How can a binder grip a surface where oily side chains lie among charges of both signs? It has to cover the nonpolar patches while giving nearby polar groups partners in place of the water they lose. That is the problem posed by this largely helical site on a DUF2218 domain-containing protein from Alphaproteobacteria, and the binder facing it is a nanobody.

Target sequence: MTDMANRQQSHAAIATSNASRYLQQLCKHFAHKVEASFDERVGIVRFSIGDCRLLAEDAVLRLALDAPDAEKLVQLRDVVESHLVRFAFRETLSINWLPGGGGAGTLRSP

Starting nanobody: QVQLVESGGGLVQAGGSLRLSCAASGFTISRLVMGWYRQAPGKQRELVAAILRSGDTQYADFVKGRFTISRGNAKNTVYLQMNSLSVEDTAVYYCATLRYDPETGGFYGYWGQGTQVTVSS

The predicted pose of the binder on its target:
């Protein structure tokens, strides 16, 4: 029903000097609830509604989301955003989601 | 008790505008993802617009910049401003909560009863 024709992807690049810290916080938070794998630079969290891939560069946190349909993409964006905003309580993150996979195809598995 | 009540639908000429409202009770609208869906006769219900807890928004491709979802926190109300309406926008419009629980992997949500929008040519 919602196979490859409805697949939804989104990506963002977030300017922050705390990219690795936020990556690790997000992955650790969900690791006891869903499948997650990460190190200080690369992460993936596999929610039942789709995957969130993370790459921490020196001044940028890169995110790539992949969901089976638009409704699941809405929820996946919300889960990731709401947690990152809470972790970044001392700064304001600018998260601008763009369609497509962005750098998702270049991220390495942790 | 959670309740969602839509209003603002009606008959409008093509090219016209409508503003739909969704009054929520039993919860604070900023604590959940809120969405507008529509269903035309004989068709599946489809997402029109959503507003995330962060205030970030997502729109269906067919919206093409014509609609705007927003929240009025003082009135605990979600809005859908619809401009440049066409006959293809004729449907029952529903307000809904959208909630995903990562711990259980489950979804749940509450739906309003809907408000009819009819666009005449």
């Amino acid at each position: 029903m919602t196979d490859m024709a409805n697949r939804q992807q989104s990506h963002a690049a977030i300017a922050t000097s705390n990219a690795s810290r936020y990556l690790q916080q997000l992955c650790k938070h969900f690791a006891h609830k869903v499948e997650a794998s990460f190190d200080e630079r690369v992460g993936i969290v596999r929610f039942s509604i789709g995957d969130c891939r993370l790459l921490a560069e020196d001044a940028v946190l890169r995110l790539a989301l992949d969901a089976p349909d638009a409704e699941k993409l809405v929820q996946l964006r919300d889960v990731v955003e709401s947690h990152l905003v809470r972790f970044a309580f001392r700064e304001t993150l600018s998260i601008n989601w763009l369609p497509g996979g962005g750098g998702a195809g270049t991220l390495r598995s942790p | 008790q959670v309740q969602l009540v839509e209003s603002g639908g009606g008959l409008v000429q093509a090219g016209g505008s409508l503003r739909l409202s969704c009054a929520a009770s039993g919860f604070t609208i900023s604590r959940l993802v809120m969405g507008w869906y529509r269903q035309a006769p004989g068709k599946q219900r489809e997402l029109v617009a959503a507003i995330l807890r962060s205030g970030d928004t997502q729109y269906a491709d067919f919206v093409k910049g014509r609609f705007t979802i927003s929240r009025g926190n003082a009135k605990n109300t979600v809005y859908l401003q619809m401009n440049s309406l066409s006959v293809e926008d004729t449907a029952v419009y529903y307000c809904a909560t959208l909630r995903y629980d990562p711990e259980t992997g489950g979804f749940y949500g509450y739906w309003g009863q809907g408000t009819q929008v009819t666009v005449s040519s």

All structures and binding effects described here are computed, not measured. Numbering runs sequentially along each chain, without an antibody scheme. Edited residues always belong to the binder, and each variant is compared with the working design, the best so far.

## Variant 1: D56L and Y100S

Asp56 in CDR2 forms a salt bridge with target Arg77. Tyr100 in CDR3 lies against target Phe47, Ile49, Gln75 and Val79 and hydrogen-bonds to Ser48. What happens with leucine and serine in their places?

The pair is predicted to be severely damaging, and no reliable pose emerges. Serine probably cannot fill the space the ring leaves, though the loss of the aspartate may also count.

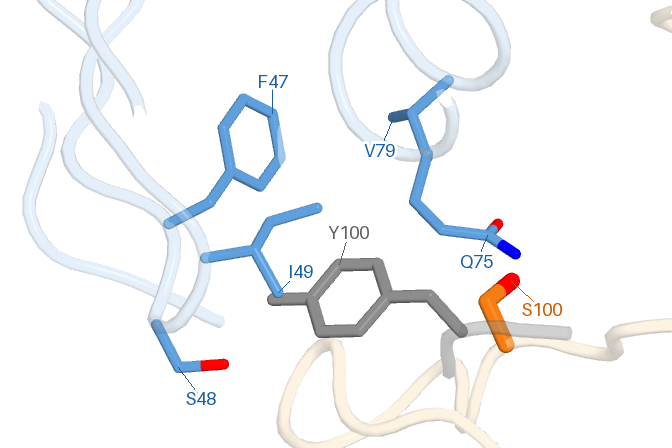
Y100S laid onto the earlier design's pose, with the old side chain gray, the new one orange, and target Phe47, Ser48, Ile49, Gln75 and Val79 blue. Here and below, any dashes link polar atoms that lie close in one sampled model; the description keeps to bonds found in a majority of the models.

## Variant 2: L52W and G105T

Leu52 in CDR2 rests on target Arg77 and Asp78, while Gly105 in CDR3 grazes target Ser48. How do larger residues fare?

They rank far worse, and the binder cannot be placed with confidence. Tryptophan may crowd the helix, or threonine may restrict a loop that needs glycine's flexibility.

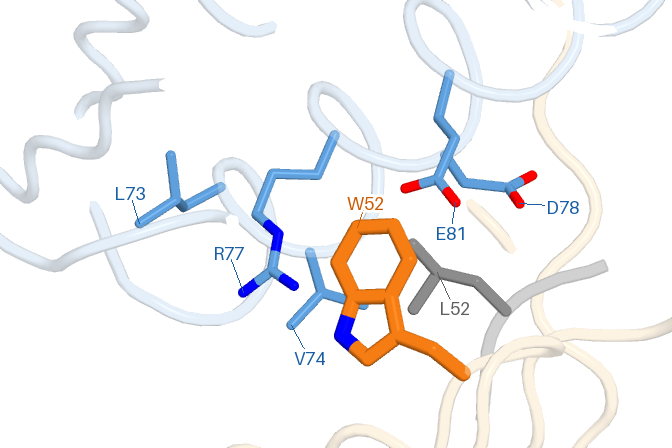
L52W beside target Val74, Arg77, Asp78 and Glu81.

## Variant 3: A50M and L52N

Ala50 in CDR2 touches target Val74, near Leu52's contacts with target Arg77 and Asp78. What follows from lengthening the first and making the second polar?

The variant comes out behind in the prediction, with an uncertain pose. Methionine may need more room than is available, and asparagine may cover the helix less well than leucine.

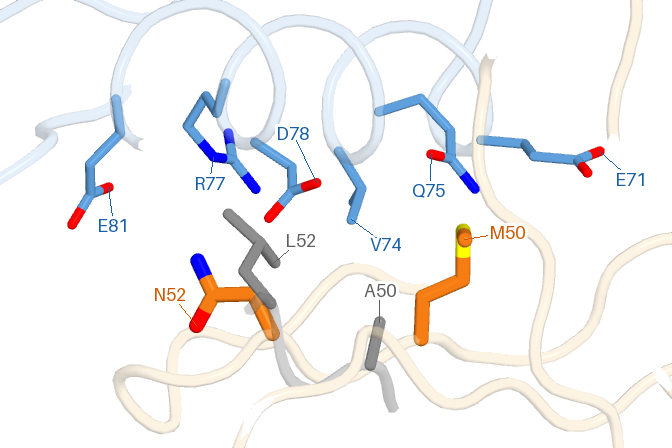
L52N and A50M with target Val74, Arg77 and Asp78.

## Variant 4: Q58D and L98Q

Gln58 in CDR2 touches target Val74 and hydrogen-bonds to Arg77 and the Ala70 backbone. Leu98 in CDR3 bonds through its backbone to target Gln75. Do these side chains matter?

The edits are predicted to be neutral and are not kept. Asp58 still touches target Val74 and forms a salt bridge with Arg77, perhaps offsetting the lost Ala70 bond. Gln98 retains the backbone bond, which needs no particular side chain.

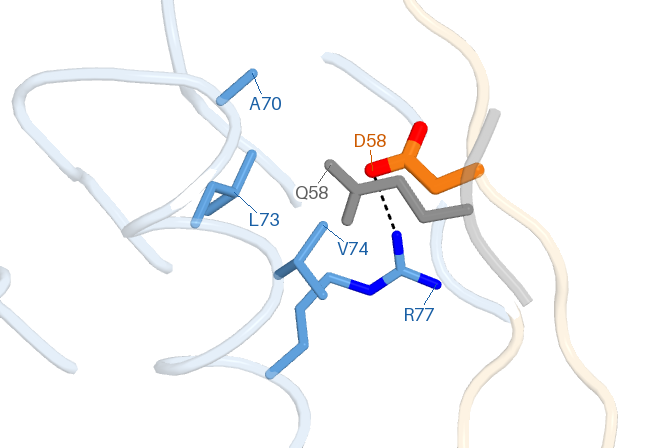
Q58D with target Ala70, Leu73, Val74 and Arg77.

## Variant 5: S54G and D56S

Ser54 in CDR2 hydrogen-bonds to target Glu81. Asp56 pairs with target Arg77 but also sits near the like charge of Glu81. What does trimming both do?

The ranking is about the same, so the starting nanobody remains the working design. Ser56 now hydrogen-bonds to target Glu81, which Gly54 scarcely reaches. Binder Gln58 gains contact with target Leu73, and binder Tyr100 loses target Phe47. Relief of repulsion may balance the losses.

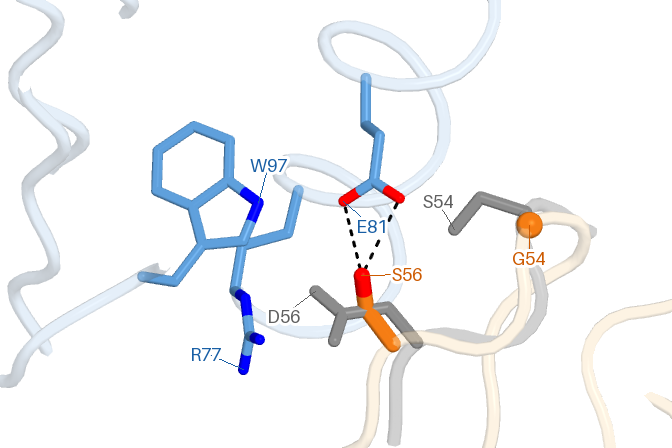
D56S and S54G with target Arg77, Glu81 and Trp97.

## Variant 6: L52I and D56S

Leu52 covers target Arg77 and Asp78, and Asp56 lies near both Arg77 and Glu81. What if the leucine becomes its isomer and the aspartate becomes serine?

This is predicted to be strongly advantageous, and both edits enter the working design. Ile52 keeps leucine's contacts, and Ser56 hydrogen-bonds to target Arg77. Plausibly, serine removes the repulsion from target Glu81 while, unlike in variant 5, binder Ser54 stays in place. Isoleucine's shape may also contribute.

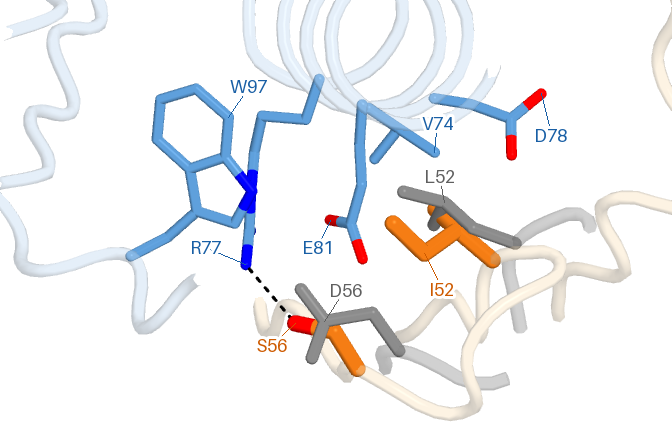
L52I and D56S with target Arg77, Asp78 and Glu81.

## Variant 7: Y100H

Tyr100 nestles among target Phe47, Ile49, Gln75 and Val79 and bonds to both the side chain and backbone of Ser48. How does histidine compare?

It ranks worse. His100 keeps target Ile49 and Gln75 but loses Phe47, Val79 and Ser48. Among other shifts, binder Pro102 leaves target Phe30. The smaller, more polar ring apparently cannot span this nonpolar patch and reach the serine.

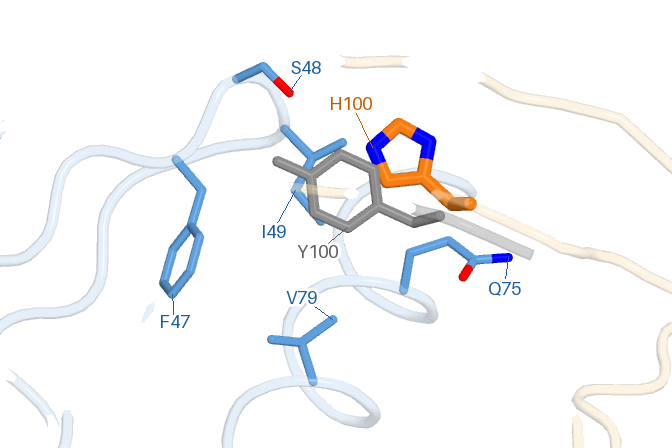
Y100H with target Phe47, Ser48, Ile49, Gln75 and Val79.

## Variant 8: Q58Y and Y100F

Gln58 hydrogen-bonds to target Ala70 and Arg77, as Tyr100 does to target Ser48. What comes of adding a ring at the first position and removing a hydroxyl at the second?

The combination is predicted to be deleterious. Tyr58 leans on target Ala70 and Val74, and Phe100 on target Ile49, Gln75 and Val79, but those hydrogen bonds are gone. The loss at either position could explain the decline, which comes despite a new salt bridge from binder Glu103 to target Lys33.

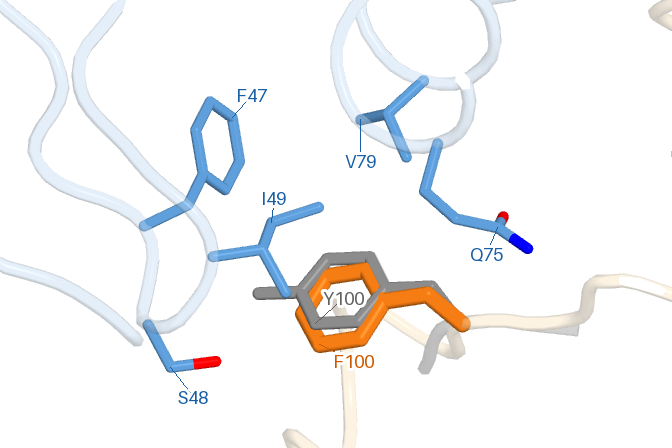
Y100F with target Phe47, Ser48, Ile49, Gln75 and Val79.

## Variant 9: S54N and L98Y

Ser54 bonds to target Glu81, while Leu98 touches target Glu71 and makes its backbone bond to Gln75. How does the site respond when both grow?

The variant falls far behind in the prediction. Without a trustworthy pose, contacts cannot explain why. Glutamine at 98 is tolerated in variant 4, so tyrosine's bulk is one suspect, but Asn54 is another.

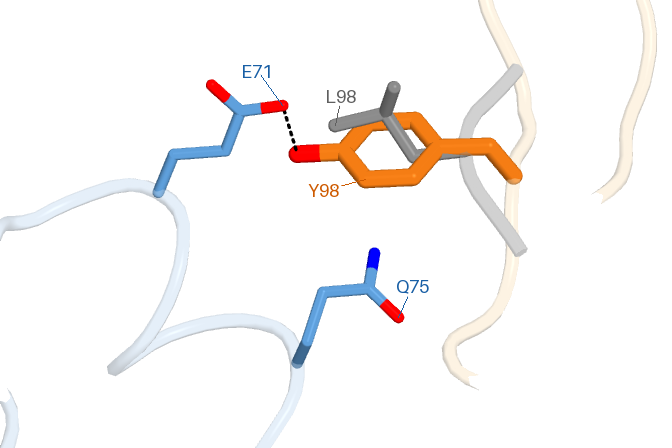
L98Y with target Glu71 and Gln75.

## Variant 10: F107V

Phe107 in CDR3 lies against target Ile49 and Gln75. What is the effect of swapping its ring for a small branched side chain?

The edit is predicted to be beneficial and joins the working design. Val107 touches only target Gln75. Binder Arg53 gains a hydrogen bond to target Ser82, and binder Pro102 loses target Phe47. These contacts do not clearly explain the gain, though a smaller residue may let the loop settle more easily.

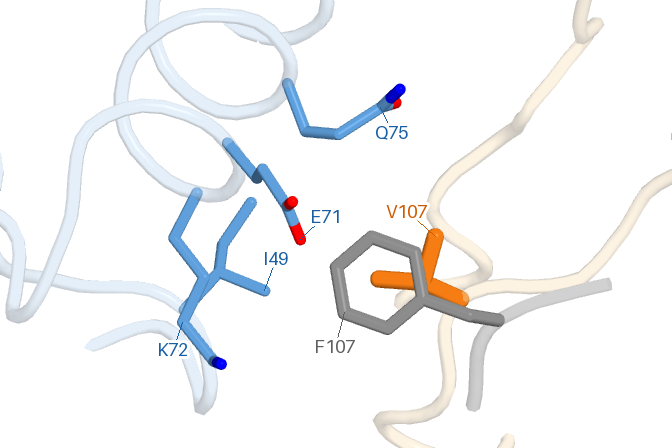
F107V with target Ile49, Glu71, Lys72 and Gln75.

## Variant 11: R99P and V107S

Arg99 in CDR3 only brushes target Gln75, on which Val107 rests. What do a rigid proline and a small polar serine change?

They are predicted to be tolerated, with no clear gain, and are not carried forward. Ser107 hardly meets target Gln75. Binder Pro99 gains a backbone bond to that glutamine as binder Tyr100 loses one, so the changes may cancel.

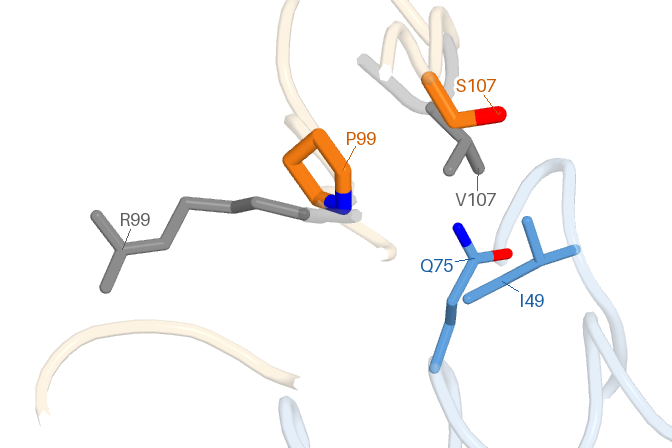
V107S and R99P with target Ile49 and Gln75.

## Variant 12: V33S and A50F

Val33 in CDR1 sits against target Asp78, and Ala50 against target Val74. What if one shrinks while the other grows?

The result ranks far worse. Ser33 nearly loses target Asp78. Phe50 still meets target Val74, but binder Ile52 and Thr57 lose contacts with target Arg77, and binder Gln58 loses its bond to target Ala70. The ring may displace CDR2, although V33S could share the blame.

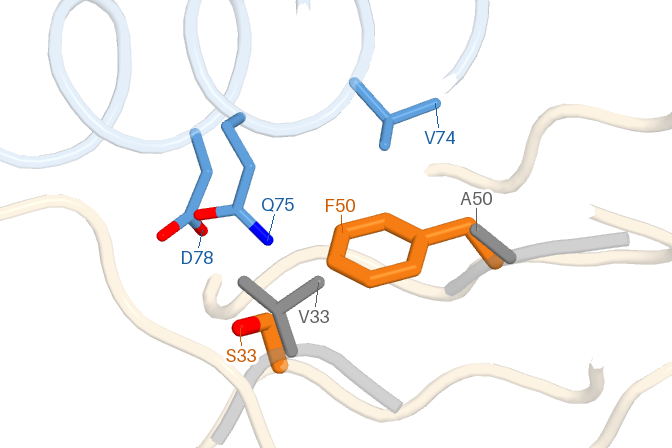
V33S and A50F with target Val74, Gln75 and Asp78.

## Variant 13: I52H and S56E

Ile52 covers target Arg77 and Asp78, and Ser56 hydrogen-bonds to that arginine. How do a polar ring and a long acidic side chain fare?

The prediction puts them far behind. Glu56 forms a salt bridge with target Arg77, but His52 trades target Asp78 for Val74, and binder Arg53 loses hydrogen bonds to target Asp78 and Ser82. Histidine may shift the loop, and negative charge at 56 may again be costly near target Glu81.

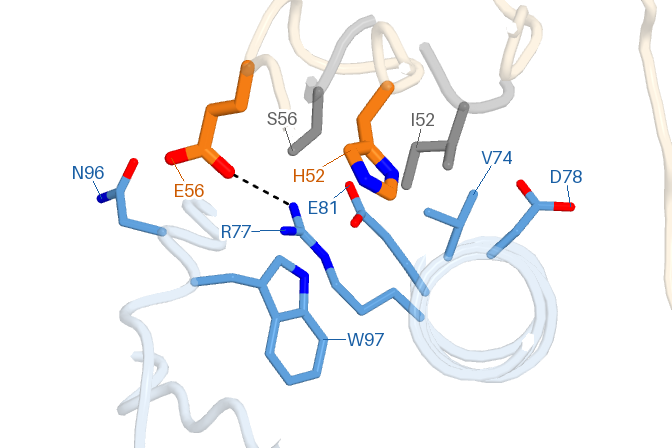
I52H and S56E with target Val74, Arg77, Asp78 and Glu81.

## Variant 14: I52L and R53M

Ile52 contacts target Arg77 and Asp78. Its CDR2 neighbour Arg53 makes a salt bridge and a backbone bond to target Asp78 and a hydrogen bond to Ser82. What happens when leucine returns and methionine replaces the arginine?

The pair comes out ahead in the prediction and is carried forward. Met53 lies on target Ser82 and Val85 and bonds through its backbone to Glu81, which binder Leu52 now also touches. Binder Arg99 takes over the salt bridge to target Asp78. The gain may come from covering more nonpolar surface while that charge stays paired, though neither edit is tested alone.

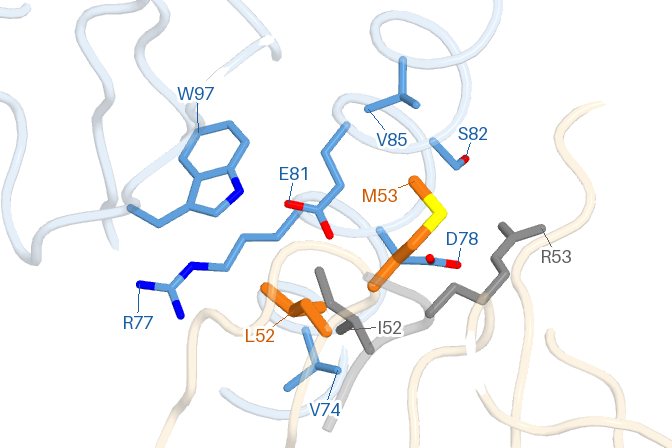
I52L and R53M with target Arg77, Asp78, Glu81, Ser82 and Val85.

## Variant 15: R31K and S56W

Arg31 in CDR1 has no lasting contact with the target, and Ser56 now hydrogen-bonds to the backbone of target Ile95. What do lysine and tryptophan bring?

This variant ranks worse. Lys31 likewise finds no steady partner, and Trp56 exchanges the hydrogen bond for contact with target Trp97. Binder Leu52 loses target Asp78, and binder Met53 its bond to target Glu81, suggesting that the large ring disturbs CDR2.

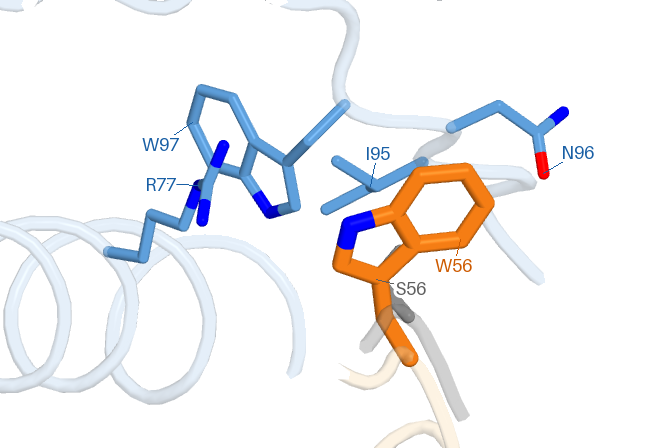
S56W with target Arg77, Ile95, Asn96 and Trp97.

## Variant 16: L52Y

Leu52 spans target Arg77, Asp78 and Glu81. How does tyrosine suit this spot?

It is predicted to be highly deleterious. Tyr52 keeps target Arg77 and Asp78 but meets Val74 in place of Glu81. This lone edit agrees with the paired edits to tryptophan and histidine, implying that a ring fits this stretch of helix less well than a compact aliphatic group.

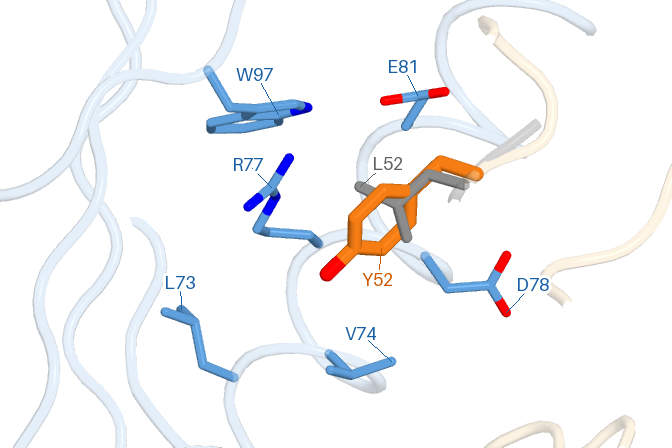
L52Y with target Val74, Arg77, Asp78 and Glu81.

## Variant 17: Y100E

Tyr100 contacts target Phe47, Ile49, Gln75 and Val79 and hydrogen-bonds to Ser48. What does glutamate, a good hydrogen-bond acceptor, do here?

It ranks far worse and yields no dependable pose. The likely cause is that it removes the ring and puts a charge against nonpolar side chains.

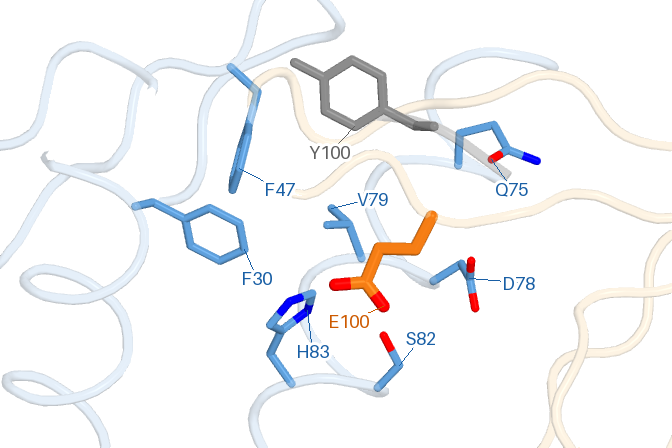
Y100E laid onto the earlier design's pose, with target Phe30, Phe47, Gln75, Asp78 and Val79.

## What the target asks of a binder

The best design is variant 14, which ranks far better than the start in the prediction. It carries R53M, D56S and F107V, with position 52 back at leucine.

Final nanobody: QVQLVESGGGLVQAGGSLRLSCAASGFTISRLVMGWYRQAPGKQRELVAAILMSGSTQYADFVKGRFTISRGNAKNTVYLQMNSLSVEDTAVYYCATLRYDPETGGVYGYWGQGTQVTVSS

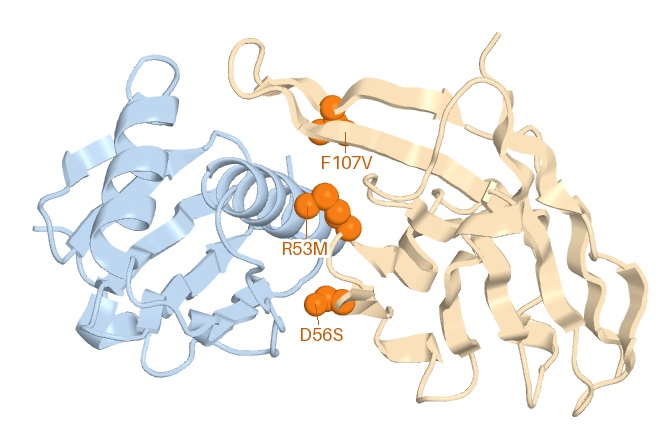
The final complex, with the target pale blue, the binder pale orange and the side chains that differ from the start as orange spheres.

The predictions favor an interface carried by CDR2 and CDR3. In CDR3 they favor tyrosine at 100, whose ring covers target Phe47, Ile49 and Val79 while its hydroxyl can bond to Ser48. Position 107 does better with valine than with phenylalanine.

In CDR2 they favor leucine or isoleucine at 52, against target Arg77 and Asp78. On the less certain evidence of paired edits, they also favor a small residue at 50, methionine at 53 reaching target Val85, serines at 54 and 56, and a polar partner for target Arg77 at 58.

The predictions weigh most clearly against a ring at 52 and a smaller or charged replacement at 100, and more tentatively against bulk at 50, 56 or 98 and negative charge at 56.